# Mutating an antibody Fv against a cyanobacterial anti-sigma factor antagonist

The antibody covers a strand near the N-terminus of an anti-sigma factor antagonist from Cyanobacteriota, together with neighbouring loops and helices. This surface mixes hydrophobic and charged side chains.

Target: MEVKEKLQIFRLTGLLDAFSEPTFRKVVSDHIEAGPSHVVLDLSTIDFIDSSGLGALVQVTKLSQNKQGSVQIVTNPRVTQTVKLVRLEKFLHLHNSLAEAIAAADAE

Starting Fv: VH: QVQLQQSGPRLVRPSQTLSLTCAISGDSVSSTSAIWSWIRQSPSRGLEWLGRTFYRRNWYNDYAVSVKSRITVNPDTSRNQFTLQLNSVTPEDTALYYCARAPFYGVVDTQPPFEYWGQGTLVTVSS VL: QSALTQPASVSGSPGQSITISCTGTSSDIGYSNSVNWYQQHPDKAPKVLLYEVDKRHSGVSSRFSGSKSGNTASLTISGLQAEDQADYHCSSDAVEEPNVFGGGTKLTVL

Predicted complex (target, then binder):
Amino acid sequence: MEVKEKLQIFRLTGLLDAFSEPTFRKVVSDHIEAGPSHVVLDLSTIDFIDSSGLGALVQVTKLSQNKQGSVQIVTNPRVTQTVKLVRLEKFLHLHNSLAEAIAAADAE
Amino acid sequence: QVQLQQSGPRLVRPSQTLSLTCAISGDSVSSTSAIWSWIRQSPSRGLEWLGRTFYRRNWYNDYAVSVKSRITVNPDTSRNQFTLQLNSVTPEDTALYYCARAPFYGVVDTQPPFEYWGQGTLVTVSS
Amino acid sequence: QSALTQPASVSGSPGQSITISCTGTSSDIGYSNSVNWYQQHPDKAPKVLLYEVDKRHSGVSSRFSGSKSGNTASLTISGLQAEDQADYHCSSDAVEEPNVFGGGTKLTVL
């Protein structure tokens, strides 16, 4: 069984906050609606995330789940700390490498 | 309208540093909607992305693995330009060098197309 | 060596359709929404044709179309014209760096 057109990957850089999250949410949501429902979000180079950014991650995860997909997140220490602070680590699927996130997305 | 004007020497000796400048008009080098890159082209390698600089609260740089130990890309906000420095050049660095601008749409860094290019600078590395 | 593999040359006659391939791995083509295509005439900088696999840049003829299957992206030019004679380059993001190019394809119109 080959891995093919059921997965798409988005790389994020900089800040995921109230200023940037509307653009993030629109871009990712549009691609989930039009393309594969399994998604990897690579946040390894994100410098900052706030409650608005976390809300956007939750929203795109729910959209993916509603299309029988999944969202896997490549994290970094700052993102992990913020996710744990608000107790979202059981809902958001965090991985320490892109390879691990891809493997998890393929297992879905 | 965005325009990119390149300048710099056309001949560099081996082991020296190659320095090129890209002057920007119609936009700011500190624009949060832009990514500024250097790309080179040679018959043997085709197009080769070298590195970029961009601004969001802080300045960020990314460099190609092949040149990472030798390259620096610097913005200059006072002159509205950005520069390429490539140290310890060899004849393999002989190429047509371009600066280029790609749009940046917030936080998602899916490889956007290079929509604006400088005129190109042919640099020969020869002893 | 280029990260992405393109045929070195392709040729076609006026009015025909031709396809140029760009092959990589799952991590640079297969999973990417960011495959771009550029046209380059002699002595000129590359010009954007397509972005995000199949979207045409402003002013680009509908004769240019893009697609992707598995680890191969494709540029198709229908109704081939003499002015289509140029070099064509693909690009995508990759795991190790934000941009890699194919080796380029010289299109000759016969």

Residues are numbered sequentially along each chain. All structures and binding effects here are computed and would need experimental confirmation. Each mutant is made from and compared with the incumbent, the best design so far.

## Heavy-chain Asn58→Arg

Heavy-chain Asn58 has no stable target contact. Following its mutation to arginine, predicted binding is enhanced, and the mutant becomes the incumbent. The long, positive side chain forms a salt bridge with target Asp47, the likely source of the gain.

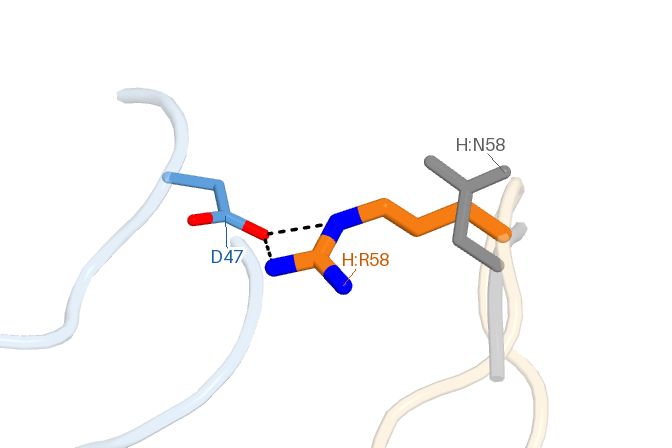
Heavy-chain Asn58→Arg, with the old side chain gray, the new one orange and target Asp47 blue. Each close-up shows one of several predicted models, with close polar atoms joined by dashes; the text goes by what most predictions agree on, which may be fewer bonds.

## Heavy-chain Asp109→Pro, Gln111→Ser; light-chain Tyr31→Gly

Heavy-chain Asp109 touches target Phe10 and Leu12, and light-chain Tyr31 touches target Leu7 and Ile9; heavy-chain Gln111 has no lasting contact. Of incumbent and mutant, the better predicted binder is the incumbent, by far. No reliable complex emerges, though proline and glycine may disturb the loop backbones.

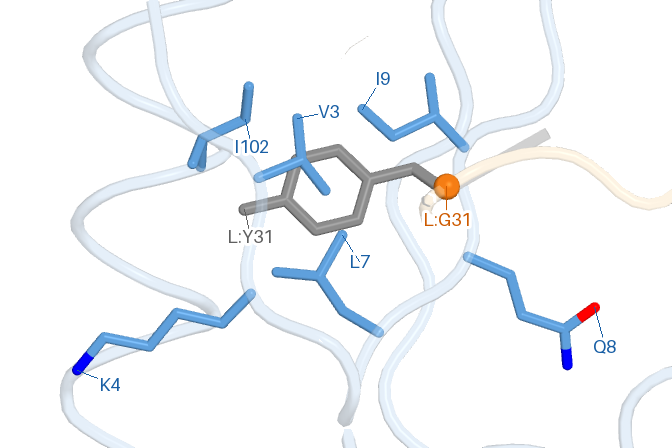
Light-chain Tyr31→Gly near target Leu7, Ile9 and Ile102.

## Heavy-chain Arg57→Tyr, Tyr60→Thr; light-chain Ser32→Tyr

Heavy-chain Arg57 touches target Leu15 and pairs with target Asp17, while heavy-chain Tyr60 contacts target Thr13, Gly14 and Asp47. Light-chain Ser32 has no regular partner. Together, these mutations yield a tighter predicted binder and are carried forward.

The Fv shifts: heavy-chain Tyr57 lies against target Leu15 and Asp47, heavy-chain Thr60 disengages, and light-chain Tyr32 reaches target Ile9. Added aromatic packing may help, but the credit cannot be divided.

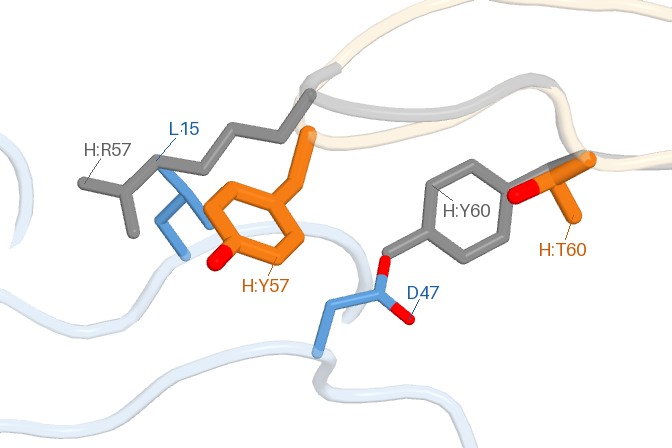
Heavy-chain Arg57→Tyr and Tyr60→Thr near target Leu15 and Asp47, with the old binder overlaid on the new pose.

## Heavy-chain Val107→Ile; light-chain Tyr31→Leu, Ala94→Trp

Heavy-chain Val107 nestles among target Leu12, Leu16, Ser20 and Phe24. Light-chain Tyr31 covers target Leu7, Ile9 and Ile102, and the light-chain Ala94 backbone hydrogen-bonds to target Arg11. Bearing these substitutions, the Fv is predicted to bind far less strongly. Its placement is uncertain, so crowding by tryptophan is only a guess.

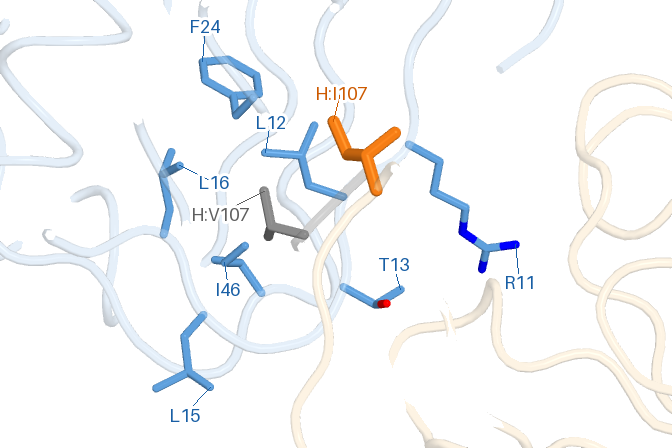
Heavy-chain Val107→Ile near target Leu12, Leu16 and Phe24.

## Heavy-chain Val107→Lys; light-chain Tyr31→Arg, Ala94→Pro

The same positions change, facing target Phe24, Ile9 and Arg11 respectively. Carrying these mutations, the modelled complex appears far less stable than the incumbent's. No dependable arrangement results; charges plausibly suit these hydrophobic patches poorly.

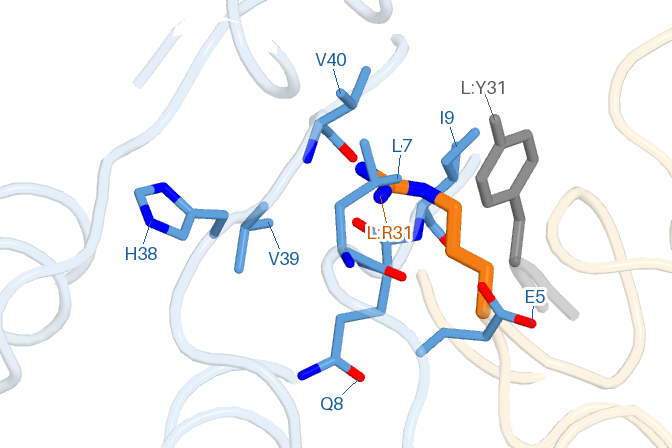
Light-chain Tyr31→Arg overlaid on the earlier pose, near target Glu5, Leu7 and Ile9.

## Light-chain Tyr32→Thr, Asn33→Glu, Asp93→Glu

In the light chain, Tyr32 touches target Ile9, Asn33 contacts target Gln8 and His31, and Asp93 pairs with target Arg11. The mutant's affinity is estimated to be far lower than the incumbent's. Without a trustworthy structure, the cause stays unresolved.

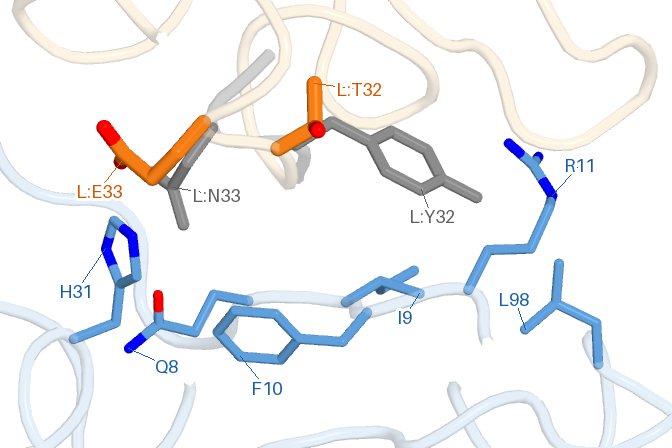
Light-chain Asn33→Glu and Tyr32→Thr overlaid on the earlier pose, near target Gln8, Ile9 and His31.

## Light-chain His57→Pro

Light-chain His57, in CDR-L2, does not engage the target. Following its mutation to proline, predicted binding is essentially unaltered, and the incumbent stays. Proline makes no stable contact either, which probably explains the tie.

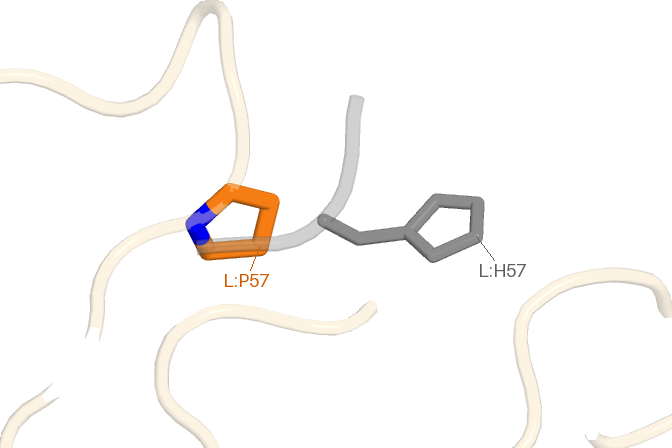
Light-chain His57→Pro, with no target residue close enough to draw.

## Heavy-chain Tyr57→Glu, Val107→Glu; light-chain Asn33→Ser

Heavy-chain Tyr57 touches target Leu15 and Asp47, heavy-chain Val107 occupies the hydrophobic patch around target Phe24, and light-chain Asn33 hydrogen-bonds to target Gln8. Of the two designs, the incumbent is much the better predicted binder. The mutant cannot be placed reliably; its glutamates may be unwelcome beside acidic and nonpolar groups.

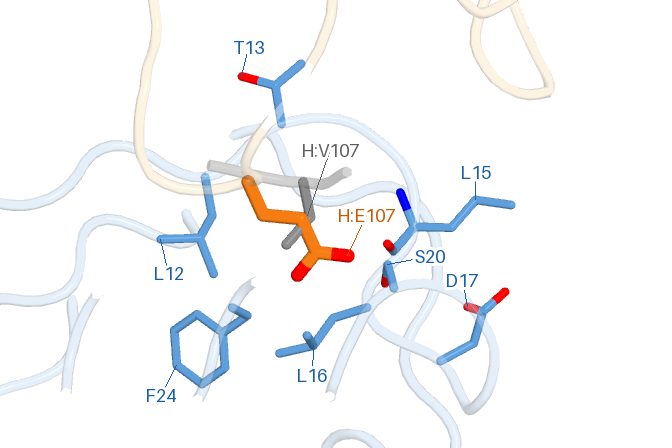
Heavy-chain Val107→Glu overlaid on the earlier pose, near target Leu12, Leu16 and Phe24.

## Heavy-chain Arg56→Gln; light-chain Tyr31→Arg, Asp93→Tyr

Heavy-chain Arg56 grazes target Thr13 and Gly14, light-chain Tyr31 covers the patch around target Ile9, and light-chain Asp93 pairs with target Arg11. These mutations yield a far looser predicted binder. No clear binding mode appears, although losing the salt bridge could contribute.

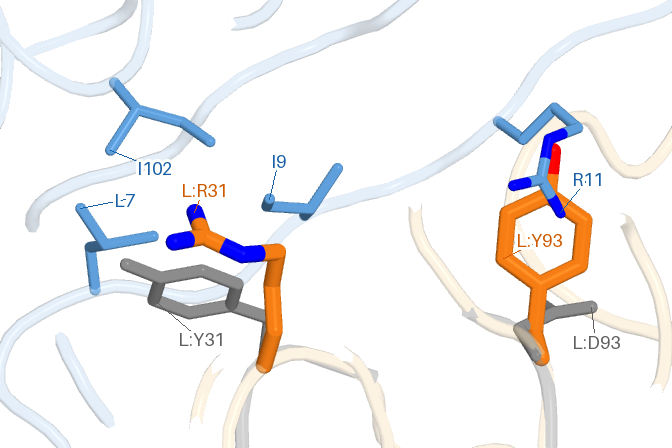
Light-chain Tyr31→Arg and Asp93→Tyr overlaid on the earlier pose, near target Ile9 and Arg11.

## Heavy-chain Pro112→Asn

Heavy-chain Pro112 sits in CDR-H3 without a persistent target contact. Bearing asparagine instead, the Fv is predicted to bind more strongly and becomes the incumbent. Asparagine also lacks a target partner, so contacts do not explain the gain. Freeing the backbone might let the loop settle better.

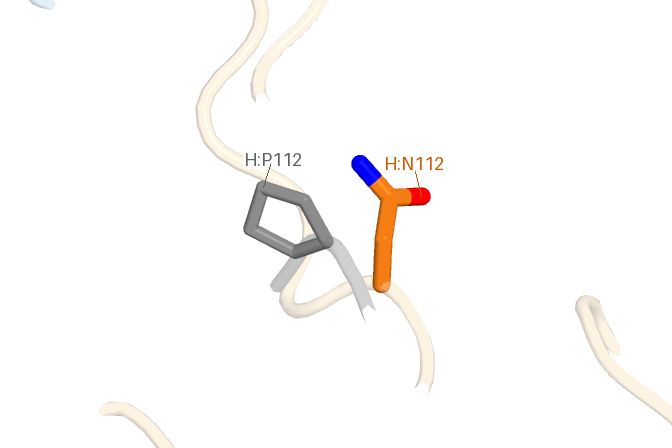
Heavy-chain Pro112→Asn, with no target residue near enough to show.

## Heavy-chain Arg56→Lys; light-chain Asn33→Asp, Val95→Leu

Heavy-chain Arg56 brushes target Gly14, light-chain Asn33 contacts target Gln8 and His31, and light-chain Val95 touches target Leu98. Carrying these mutations, the modelled complex appears less stable than the incumbent's. Lysine stays peripheral and leucine additionally reaches target Ile102. Aspartate still touches target Gln8 but loses the hydrogen bond and the histidine contact, perhaps outweighing the extra packing.

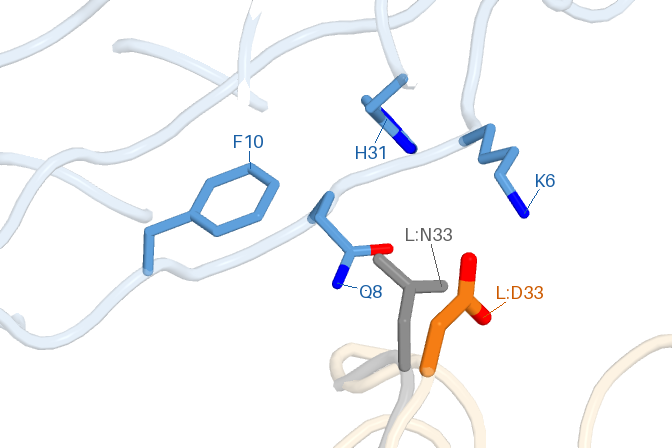
Light-chain Asn33→Asp near target Gln8 and His31.

## Heavy-chain Asp109→Glu; light-chain Tyr31→Leu, Asp93→Tyr

Both aspartates form salt bridges with target Arg11, while light-chain Tyr31 spans target Leu7, Ile9 and Ile102. The mutant's estimated affinity is far below the incumbent's. The Fv shifts, leucine touches only target Ile9, and the salt bridges vanish, which probably contributes. Glutamate keeps the charge but may be too long.

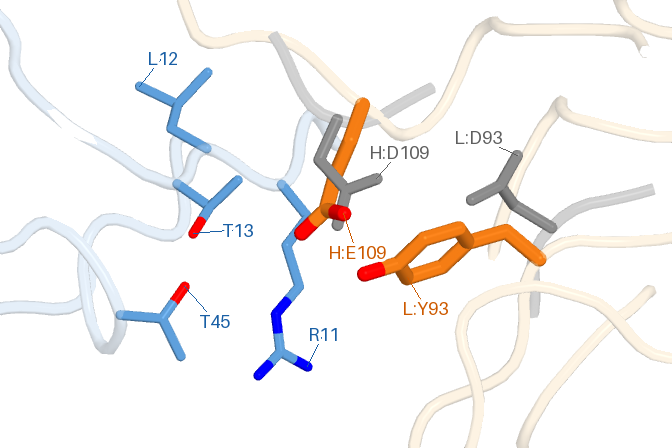
Heavy-chain Asp109→Glu and light-chain Asp93→Tyr near target Arg11 and Thr13.

## Light-chain Tyr32→Ala

Light-chain Tyr32 rests against target Ile9. Following its truncation to alanine, predicted binding is greatly reduced. That contact disappears, as does the hydrogen bond from light-chain Asn33 to target Gln8. The ring probably both covers hydrophobic surface and positions CDR-L1.

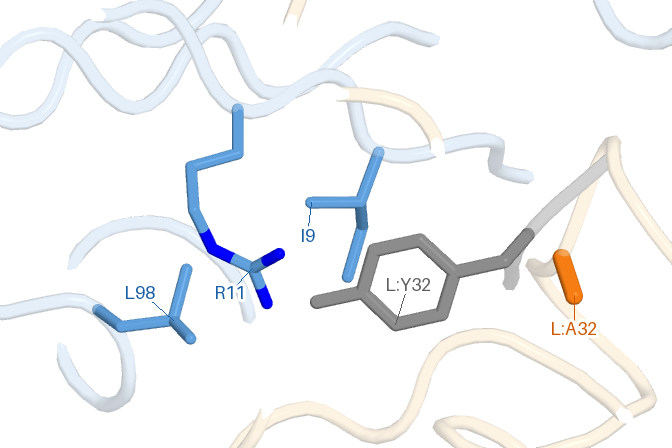
Light-chain Tyr32→Ala near target Ile9, Arg11 and Leu98.

## Heavy-chain Val107→Ile; light-chain Tyr31→Gly, Asn99→Thr

Heavy-chain Val107 and light-chain Tyr31 occupy the patches around target Phe24 and Ile9 respectively; light-chain Asn99 has no stable contact. Of incumbent and mutant, neither is predicted to bind better, so the incumbent stays.

Isoleucine keeps most of valine's packing, trading target Leu12 for Thr23, and glycine retains the backbone hydrogen bond to target Ile9. The light-chain Tyr31 ring thus seems dispensable here, unless the other mutations compensate.

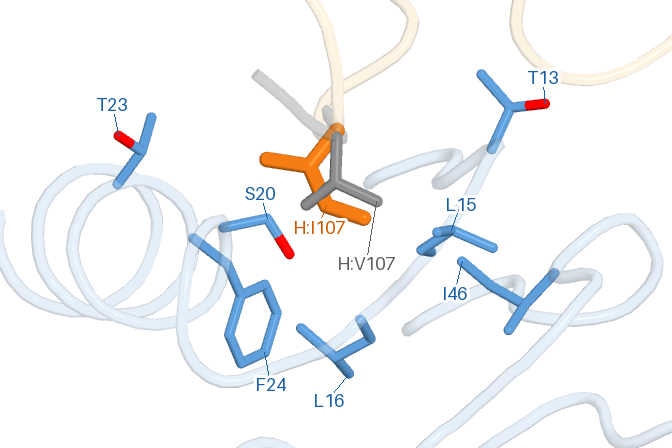
Heavy-chain Val107→Ile near target Leu16, Ser20, Thr23 and Phe24.

## Heavy-chain Val107→Ser

Heavy-chain Val107 contacts target Leu12, Leu16, Ser20 and Phe24. Serine, placed here, yields a far looser predicted binder. It hydrogen-bonds to the backbone of target Thr13 and Leu15, but this apparently cannot replace the lost hydrophobic packing.

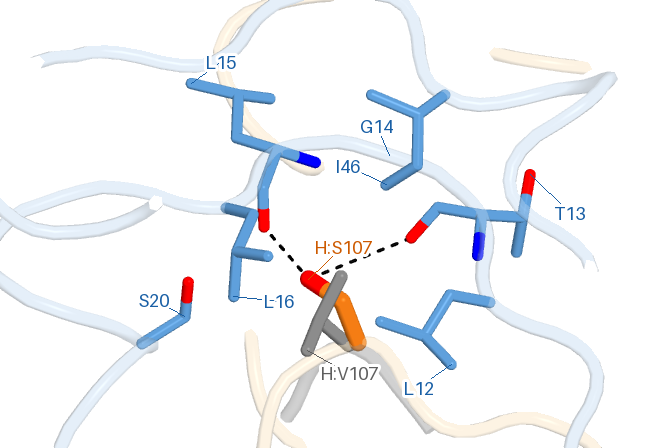
Heavy-chain Val107→Ser near target Leu12, Thr13, Leu15 and Leu16.

## Light-chain Asp93→Tyr

Light-chain Asp93, in CDR-L3, forms a salt bridge with target Arg11. Bearing tyrosine instead, the Fv is expected to bind less strongly. The ring leans on the arginine, the Fv shifts, and heavy-chain Asp109 loses its own salt bridge. Packing seems a poor substitute for charge pairing here.

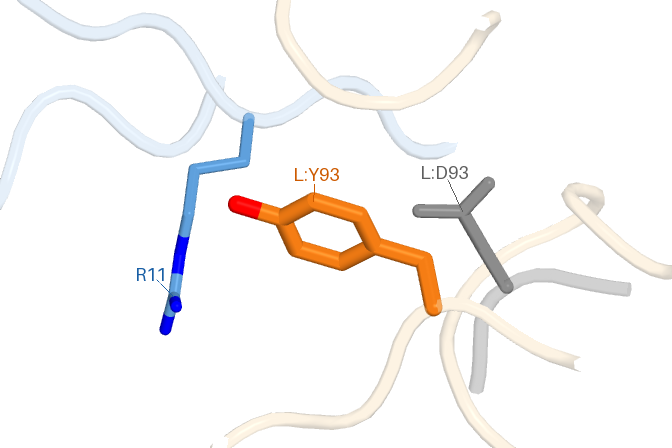
Light-chain Asp93→Tyr beside target Arg11.

## Heavy-chain Asp109→Gln

Heavy-chain Asp109 touches target Thr13 and holds target Arg11 through packing, hydrogen bonds and a salt bridge. Carrying glutamine, the modelled complex appears far less stable than the incumbent's. The hydrogen bond between backbones survives but the salt bridge does not, suggesting that the charge matters.

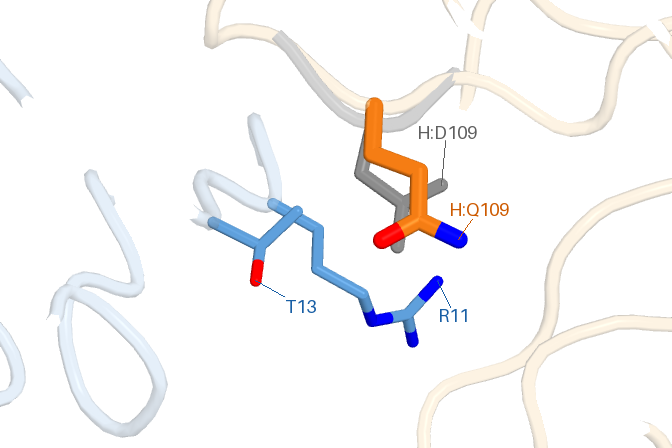
Heavy-chain Asp109→Gln near target Arg11 and Thr13.

## Heavy-chain Arg57→Tyr, Asn58→Arg, Tyr60→Thr, Pro112→Asn; light-chain Ser32→Tyr

The best design carries these mutations. Its interface is modelled with confidence, and its predicted binding is far better than that of the starting Fv.

Final Fv: VH: QVQLQQSGPRLVRPSQTLSLTCAISGDSVSSTSAIWSWIRQSPSRGLEWLGRTFYRYRWTNDYAVSVKSRITVNPDTSRNQFTLQLNSVTPEDTALYYCARAPFYGVVDTQNPFEYWGQGTLVTVSS VL: QSALTQPASVSGSPGQSITISCTGTSSDIGYYNSVNWYQQHPDKAPKVLLYEVDKRHSGVSSRFSGSKSGNTASLTISGLQAEDQADYHCSSDAVEEPNVFGGGTKLTVL

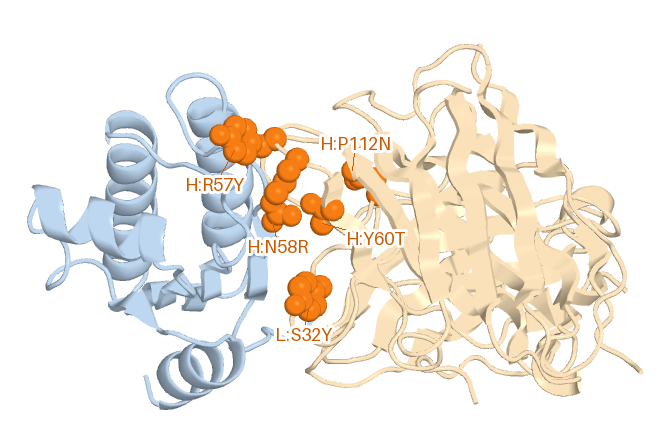
The final complex, with the target pale blue, the Fv pale orange and side chains that differ from the start as orange spheres.

## What this target wants

The predictions favor aspartates at heavy-chain 109 and light-chain 93 to hold target Arg11, and arginine at heavy-chain 58 opposite target Asp47. They favor a branched hydrophobic residue at heavy-chain 107, valine or perhaps isoleucine, against target Leu16 and Phe24, and tyrosine at light-chain 32 over target Ile9. Asparagine is preferred to proline at heavy-chain 112, without direct contact. Support for heavy-chain Tyr57 and light-chain Asn33 comes only from combined mutations.

The predictions argue against neutralizing either aspartate, truncating light-chain Tyr32, or placing a polar or charged side chain at heavy-chain 107.